Interviewer: How does a binder cover a surface where exposed aromatic and aliphatic side chains lie among charges of both signs? That is the problem at this site on a MarR-family DNA-binding transcriptional regulator from Streptomyces.

The target is: MPSPADPEAFSLAYHLLHLSYLVIADLESHIHRPRGWTLPGFRLMFKLWLLGPTQPARLAEISAMSRSSVTNAVNTLERDGLVERRRLPDDGRAIAIGLTAAGAEAVQEAFAEQSRREQQWFTTLDAEERATLTDLIIRVLTARPEDAA

The starting minibinder, 94 residues long, is: SVLLDVAKLPADSTIAVHLSGNKLKVHMIKIGKRAELTFESEKDALEELEAIVGVAYGTAVSKGINISVIIIDEKGKRFLVSLSPSGLRARDLN

Backbone model:
């Protein structure tokens, strides 16, 4: 059955998207930008933190970034001493991008601060309300349209 | 779901996550729960792994407990992520 204009569904989608935008903007302005990062730059470092040294082509694929965007982000991060190019142990000619010690520390600190700030956004809800909201959001994500990106 | 289970983990829990292409095998050792998840892409699988770490850290902070995540890739490389109210650390276990 085709969905008619549903004021409640519209309102839910509108407010959810608006909240998401505001939270993302808040994290960028308070955490990432003061560190000289963009959101894509932070997400690249976080992937390196989780996966270890990774070749640039793989970074482009797993982050859905162009090769040139990865190169630009890596060059900036390398200039700032946060990443470095390394030879892989299995293939001495293959080059991977890895976090430096300073980069690993910076990403750990930023992630912890980001997580605390995210929690602050939801303090107006009690624990039961937060659990219920999380359950509802996950249910929607799990049942998402078959052709969703 | 895995994220809901992670949000309810008890103190000193370990989550073992095997990452293989577009698949995650998740084992929440202390509560004996396992899940095998298949995604449309490796990118999607990695986003879920990032979410698992994020929710685990939030759980550690909110409950004042320690949680560990061990990430194992296709080549058998092991990475330990230690999560506590005071922060998070990662190290190579190989």
């Amino acid at each position: 059955m085709p969905s008619p204009a549903d004021p409640e569904a519209f309102s839910l989608a509108y407010h959810l998207l608006h909240l998401s935008y505001l939270v993302i903007a808040d994290l960028e302005s308070h955490i990432h930008r003061p560190r000289g990062w963009t959101l894509p730059g932070f997400r690249l470092m976080f992937k390196l933190w989780l996966l270890g040294p990774t070749q640039p082509a793989r970074l482009a694929e797993i982050s859905a970034m162009s090769r040139s965007s990865v190169t630009n982000a890596v060059n900036t991060l390398e200039r700032d001493g946060l990443v470095e190019r390394r030879r892989l142990p299995d293939d001495g000619r293959a080059i991977a991008i890895g976090l430096t010690a300073a980069g690993a520390e910076a990403v750990q600190e930023a992630f912890a601060e980001q997580s605390r700030r995210e929690q602050q956004w939801f303090t107006t809800l009690d624990a039961e309300e937060r659990a219920t909201l999380t359950d509802l959001i996950i249910r929607v994500l799990t049942a998402r349209p078959e052709d969703a990106a | 779901s895995v994220l809901l289970d992670v949000a309810k983990l008890p103190a000193d829990s370990t989550i073992a996550v095997h990452l293989s292409g577009n698949k995650l095998k998740v084992h929440m050792i202390k509560i004996g729960k396992r899940a095998e998840l298949t995604f449309e892409s490796e990118k999607d699988a990695l986003e879920e792994l990032e979410a698992i770490v994020g929710v685990a850290y939030g759980t550690a902070v909110s409950k004042g407990i320690n949680i560990s995540v061990i990430i194992i890739d296709e080549k058998g490389k092991r990475f330990l992520v230690s999560l506590s109210p005071s922060g998070l650390r990662a190290r190579d276990l190989n």

Designer: The binder's second helix sets Glu50 against target Arg43 and Lys47, its fifth and sixth strands cover target Trp49 and Leu50, and its first helix meets target Asp135 and Ile138. Every structure and outcome here is predicted, and none is measured. Each candidate is compared with the template, the best design so far.

Interviewer: What does K43R/L88Q do to affinity for the target?

Designer: It leaves predicted affinity about the same, so the template stays. On the second helix, Arg43 keeps target Ile62 and Ala64 but loses Ser63. On the sixth strand, Gln88 keeps target Trp49 and Phe111 but loses Gln108 and Ala112. The pair seems tolerated, though their separate effects are unknown.

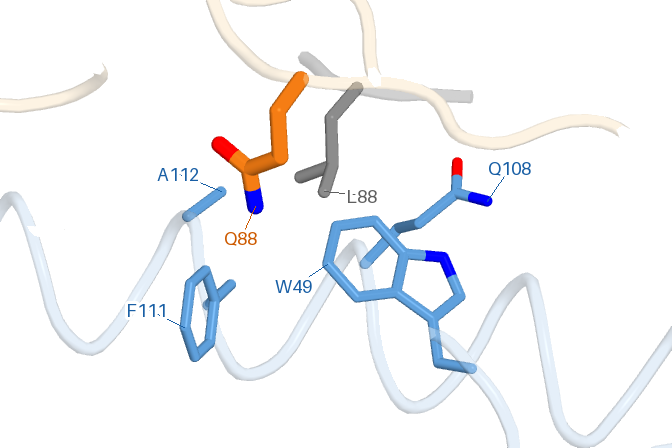
L88Q, with the old side chain gray, the new one orange, and target Trp49, Gln108, Phe111 and Ala112 blue. Here and below, any dashes link polar atoms that lie close in one sampled model; the text follows the consensus of the predictions, so the two can differ.

Interviewer: Is E50D likely to make the binder stickier?

Designer: No, it is predicted to be less sticky. Binder Glu50 forms salt bridges with target Arg43 and Lys47 and rests against Phe46. Aspartate gives no reliable pose, but since it keeps the charge, its shorter reach is a plausible cause.

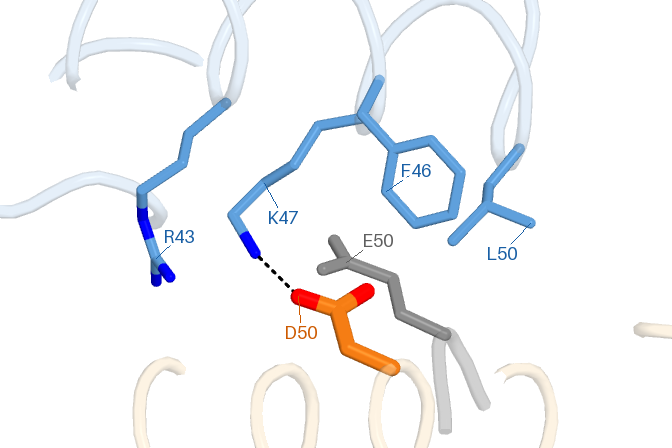
E50D beside target Arg43, Phe46, Lys47 and Leu50.

Interviewer: Would E50W help or hurt the interaction?

Designer: Hurt, by the prediction. Tryptophan cannot make glutamate's salt bridges, and its double ring may fit poorly beside target Phe46. That is inference, because the binder's placement is uncertain.

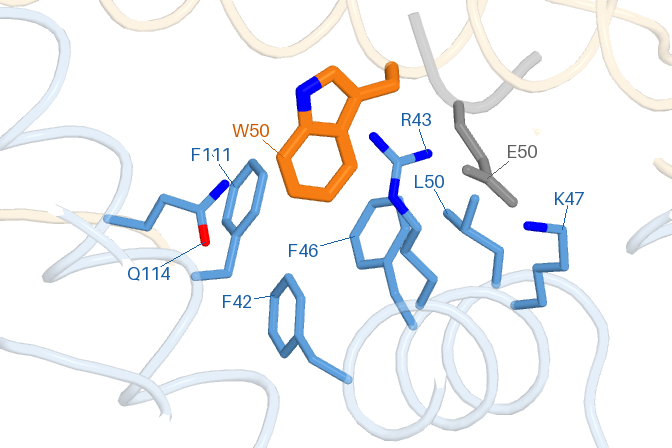
E50W among target residues including Arg43, Phe46, Lys47 and Phe111.

Interviewer: What does A90Y do to affinity?

Designer: It reduces the expected affinity. Ala90, on the binder's sixth strand, sits against target Trp49. No dependable arrangement emerges with tyrosine, perhaps because a space suited to a methyl group cannot take a ring.

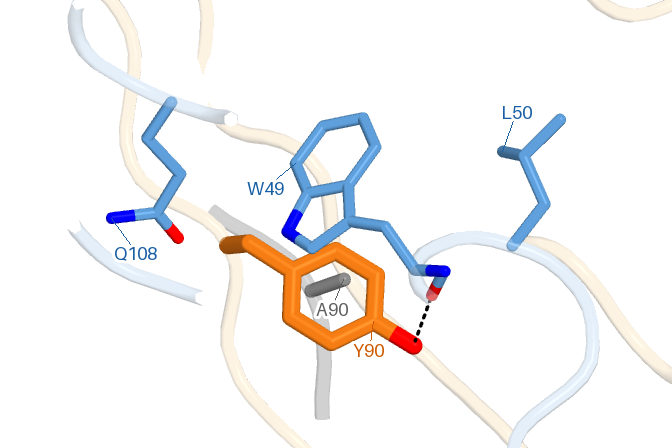
A90Y near target Trp49, Leu50 and Gln108.

Interviewer: Is E50R/Y57T likely to make it stickier?

Designer: No, the modelled binding is weaker, with no trustworthy pose. Arginine puts a positive charge where glutamate pairs with target Arg43 and Lys47, while threonine removes the second-helix ring that meets target Phe111 and Ser115. Either or both could be responsible.

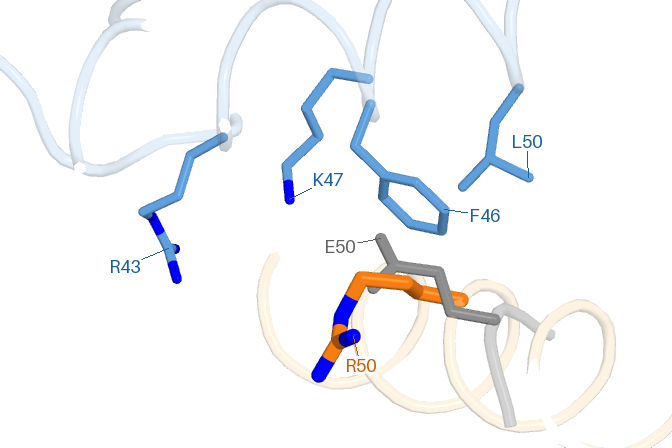
E50R with target Arg43, Phe46, Lys47 and Leu50.

Interviewer: Would E48M help or hurt?

Designer: It helps greatly in the prediction, and this candidate becomes the template. Neither glutamate nor methionine at this second-helix position touches the target consistently. Elsewhere, binder Leu4 gains target Thr134, binder Ile71 gains target Leu50, and binder Leu88 makes a backbone hydrogen bond to target Gln108. The effect may be indirect, through how the helix settles, but the local contacts do not explain it.

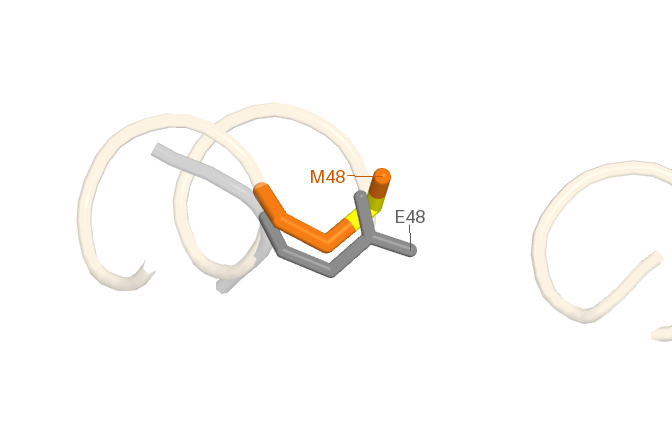
E48M, with no target residue close enough to be drawn.

Interviewer: With Met48 in place, what does K43F do to affinity?

Designer: Computed affinity hardly moves, so lysine stays. Phenylalanine keeps target Ser63 and Ala64 but gives up Ile62. Binder Glu47 gains a salt bridge to target Lys47, while binder Leu4 and Glu50 lose target Thr134 and Leu50, respectively. These shifts may cancel, and a positive charge at position 43 seems dispensable.

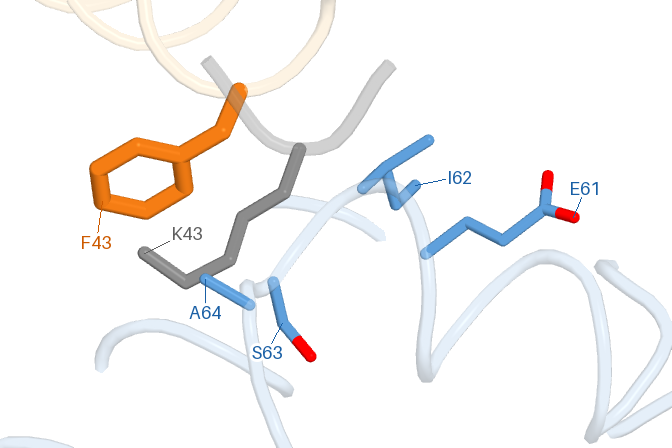
K43F alongside target Glu61, Ile62, Ser63 and Ala64.

Interviewer: Is G54L likely to make the binder stickier?

Designer: No, it is expected to be less sticky. Gly54, on the second helix, only grazes target Phe111, whereas leucine lies against both Phe46 and Phe111. However, binder Tyr57 loses target Phe111, binder Leu4 loses target Thr134, and the backbone hydrogen bond to target Gln108 disappears. The added bulk may unseat the surrounding interface.

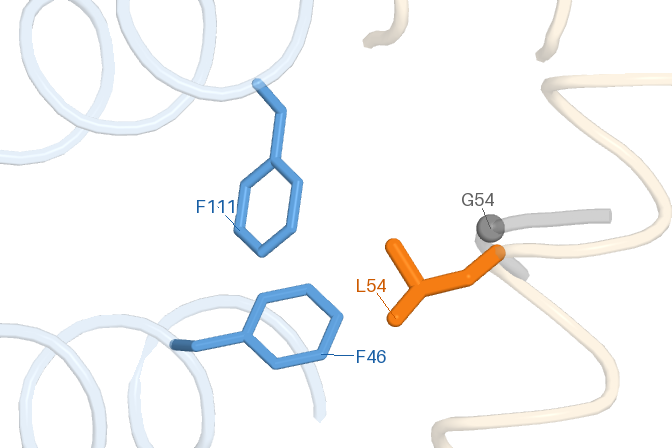
G54L next to target Phe46 and Phe111.

Interviewer: Would L88Y help or hurt?

Designer: It hurts predicted binding badly. Binder Leu88 nestles among target Trp49, Gln108 and Phe111, and with tyrosine the complex has no convincing arrangement. The ring may be too large, or its hydroxyl awkward to bury.

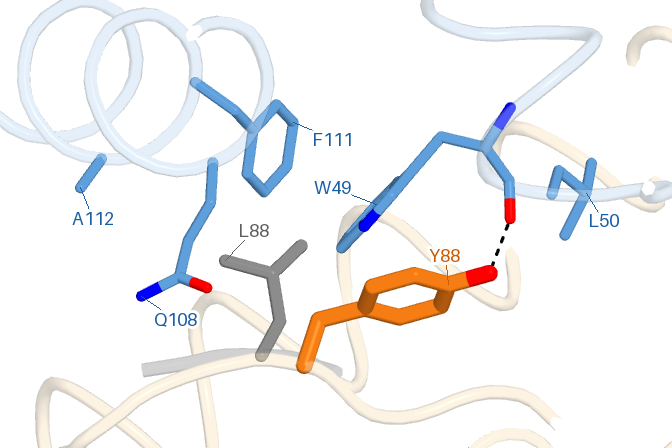
L88Y amid target Trp49, Leu50, Gln108, Phe111 and Ala112.

Interviewer: And what does L88F do to affinity?

Designer: It also sharply reduces modelled affinity, with no reliable pose to replace leucine's packing and backbone hydrogen bond. Phenylalanine lacks the hydroxyl, so aromatic bulk is the likelier problem in both cases.

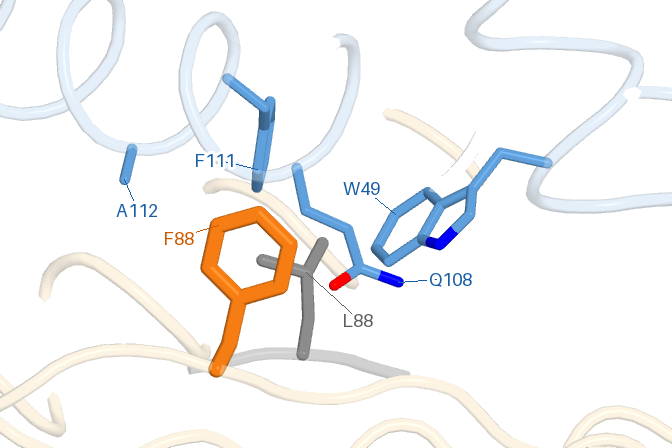
L88F with target Trp49, Gln108, Phe111 and Ala112.

Interviewer: Is L88P likely to make it stickier?

Designer: Yes, it is predicted to be stickier, and Pro88 joins Met48 in the template. Proline keeps the packing against target Trp49, Gln108 and Phe111, without the backbone hydrogen bond. Binder Val53 gains target Phe111, while binder Glu50 loses target Leu50. A compact, rigid residue may let the neighbouring surfaces settle together.

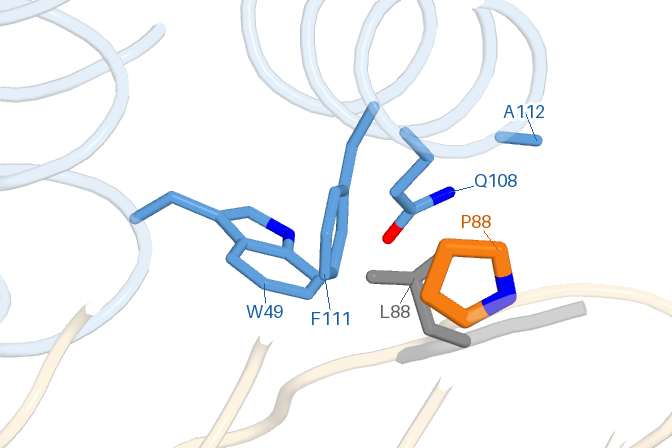
L88P beside target Trp49, Gln108, Phe111 and Ala112.

Interviewer: Would E40R/F79R help or hurt?

Designer: The pair helps computed binding, and both mutations carry forward. In a binder loop, Glu40 only brushes target Arg144, whereas Arg40 lies against it and hydrogen-bonds to its backbone despite their like charges. On the fifth strand, Arg79 keeps phenylalanine's contacts with target Leu51 and Gly52, adds Leu50, and hydrogen-bonds to the backbone of Trp49 and Leu50. Arginine's long stem and hydrogen-donating tip plausibly suit exposed carbonyls, but neither mutation can take the credit alone.

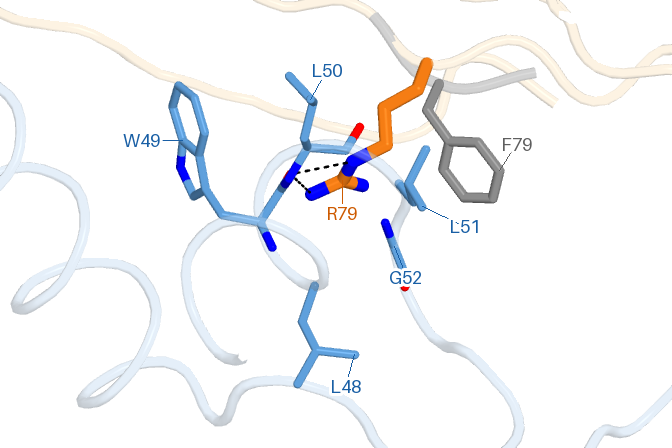
F79R near target Leu48, Trp49, Leu50, Leu51 and Gly52.

Interviewer: What does L4R do to affinity?

Designer: It raises predicted affinity and enters the template. On the first helix, Leu4 now touches target Glu128 and Ala131. Arginine keeps Ala131, forms salt bridges with target Glu128 and Asp135, and hydrogen-bonds to Thr132. Matching this acidic patch appears to outweigh the contact lost between binder Leu3 and target Thr134.

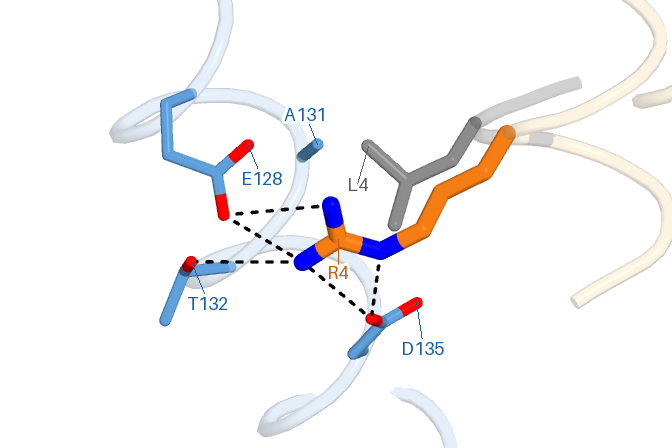
L4R alongside target Glu128, Ala131, Thr132 and Asp135.

Interviewer: Is L19V likely to make the binder stickier?

Designer: No, expected binding is about unchanged, and leucine stays. Leu19, on the first strand, just skims target Leu51 and Arg58, and valine makes no lasting contact. Binder Glu47 gains a salt bridge to target Lys47, while binder Arg79 loses its packing against target Leu50. The position looks peripheral.

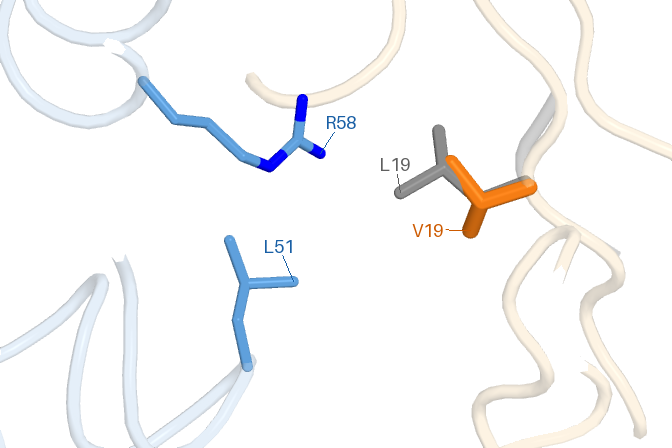
L19V with target Leu51 and Arg58.

Interviewer: Would S1N help or hurt?

Designer: Neither, really, in the prediction, so serine stays. At the binder's N-terminus, both residues hydrogen-bond to target Asp135, which suggests that either small polar residue can do the job.

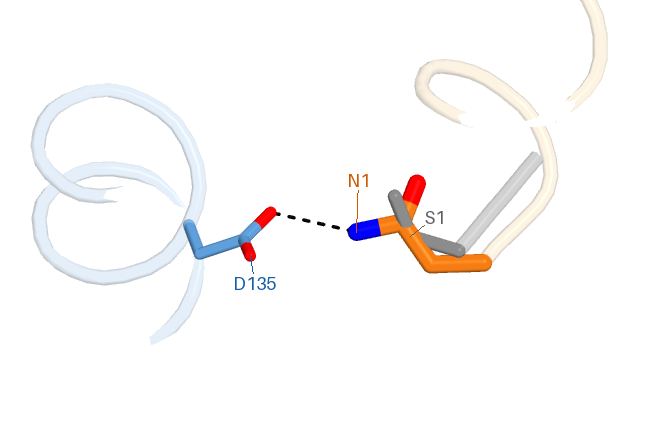
S1N next to target Asp135.

Interviewer: What does E50Y do to affinity?

Designer: It leaves modelled affinity about where it is, and the template keeps glutamate. Tyrosine retains target Phe46 and trades the salt bridge with Lys47 for packing against Lys47 and Leu50. Binder Glu42 and Lys43 lose target Ile62, and Lys43 also loses target Ser63. The new packing may compensate, so the charge is not essential on this template. The other position 50 mutations sit on the starting design, which limits comparison.

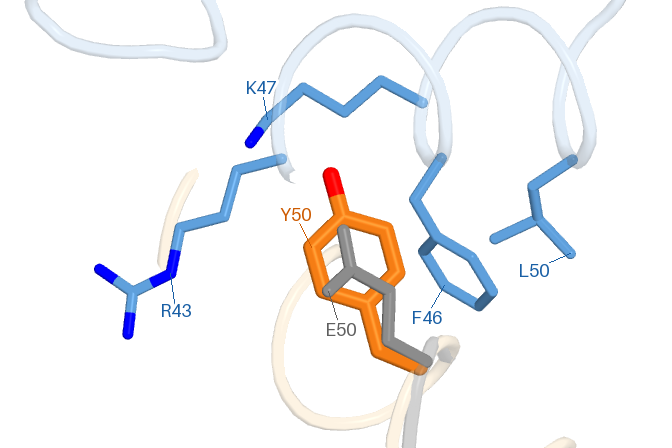
E50Y among target Arg43, Phe46, Lys47 and Leu50.

Interviewer: Which design comes out best overall?

Designer: The one carrying L4R/E40R/E48M/F79R/L88P. Its predicted binding is far better than the starting design's, and its interface is modelled with confidence.

Its sequence is: SVLRDVAKLPADSTIAVHLSGNKLKVHMIKIGKRAELTFRSEKDALEMLEAIVGVAYGTAVSKGINISVIIIDEKGKRRLVSLSPSGPRARDLN

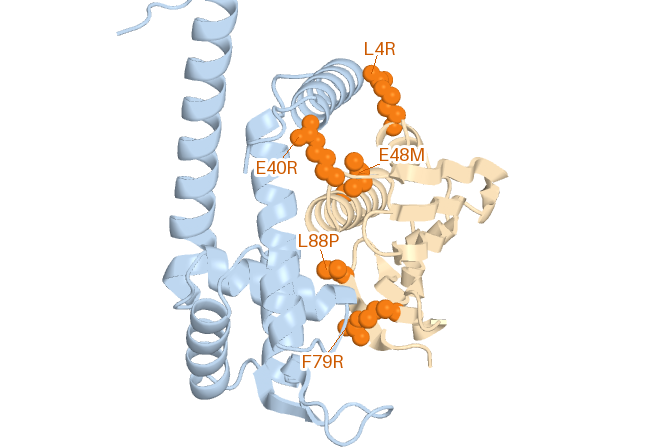
The whole final complex, with the target pale blue, the binder pale orange, and the side chains that differ from the start as orange spheres.

Interviewer: So what does this target want from a binder?

Designer: The predictions favor a closely fitted nonpolar centre. Binder Val81, Pro88 and Ala90 cover target Trp49, binder Leu49, Val53 and Ile71 meet target Leu50, and binder Val53, Tyr57 and Pro88 share target Phe111. Methionine is strongly preferred to glutamate at binder position 48, although it makes no steady contact.

Around that centre, they favor long charged side chains. Binder Arg4 pairs with target Glu128 and Asp135, while binder Glu42, Asp44, Glu47 and Glu50 pair with target Arg58, Arg144, Arg43 and Lys47, respectively. Binder Arg40 and Arg79, favored as a pair, hydrogen-bond to the target's backbone. Binder positions 1, 19 and 43 allow some variation.

They argue against aromatic rings at binder position 88, tyrosine at 90 and leucine at 54. At 50, they disfavor aspartate, tryptophan, and arginine combined with Y57T, while glutamate serves well and tyrosine is about equal to it in the final design.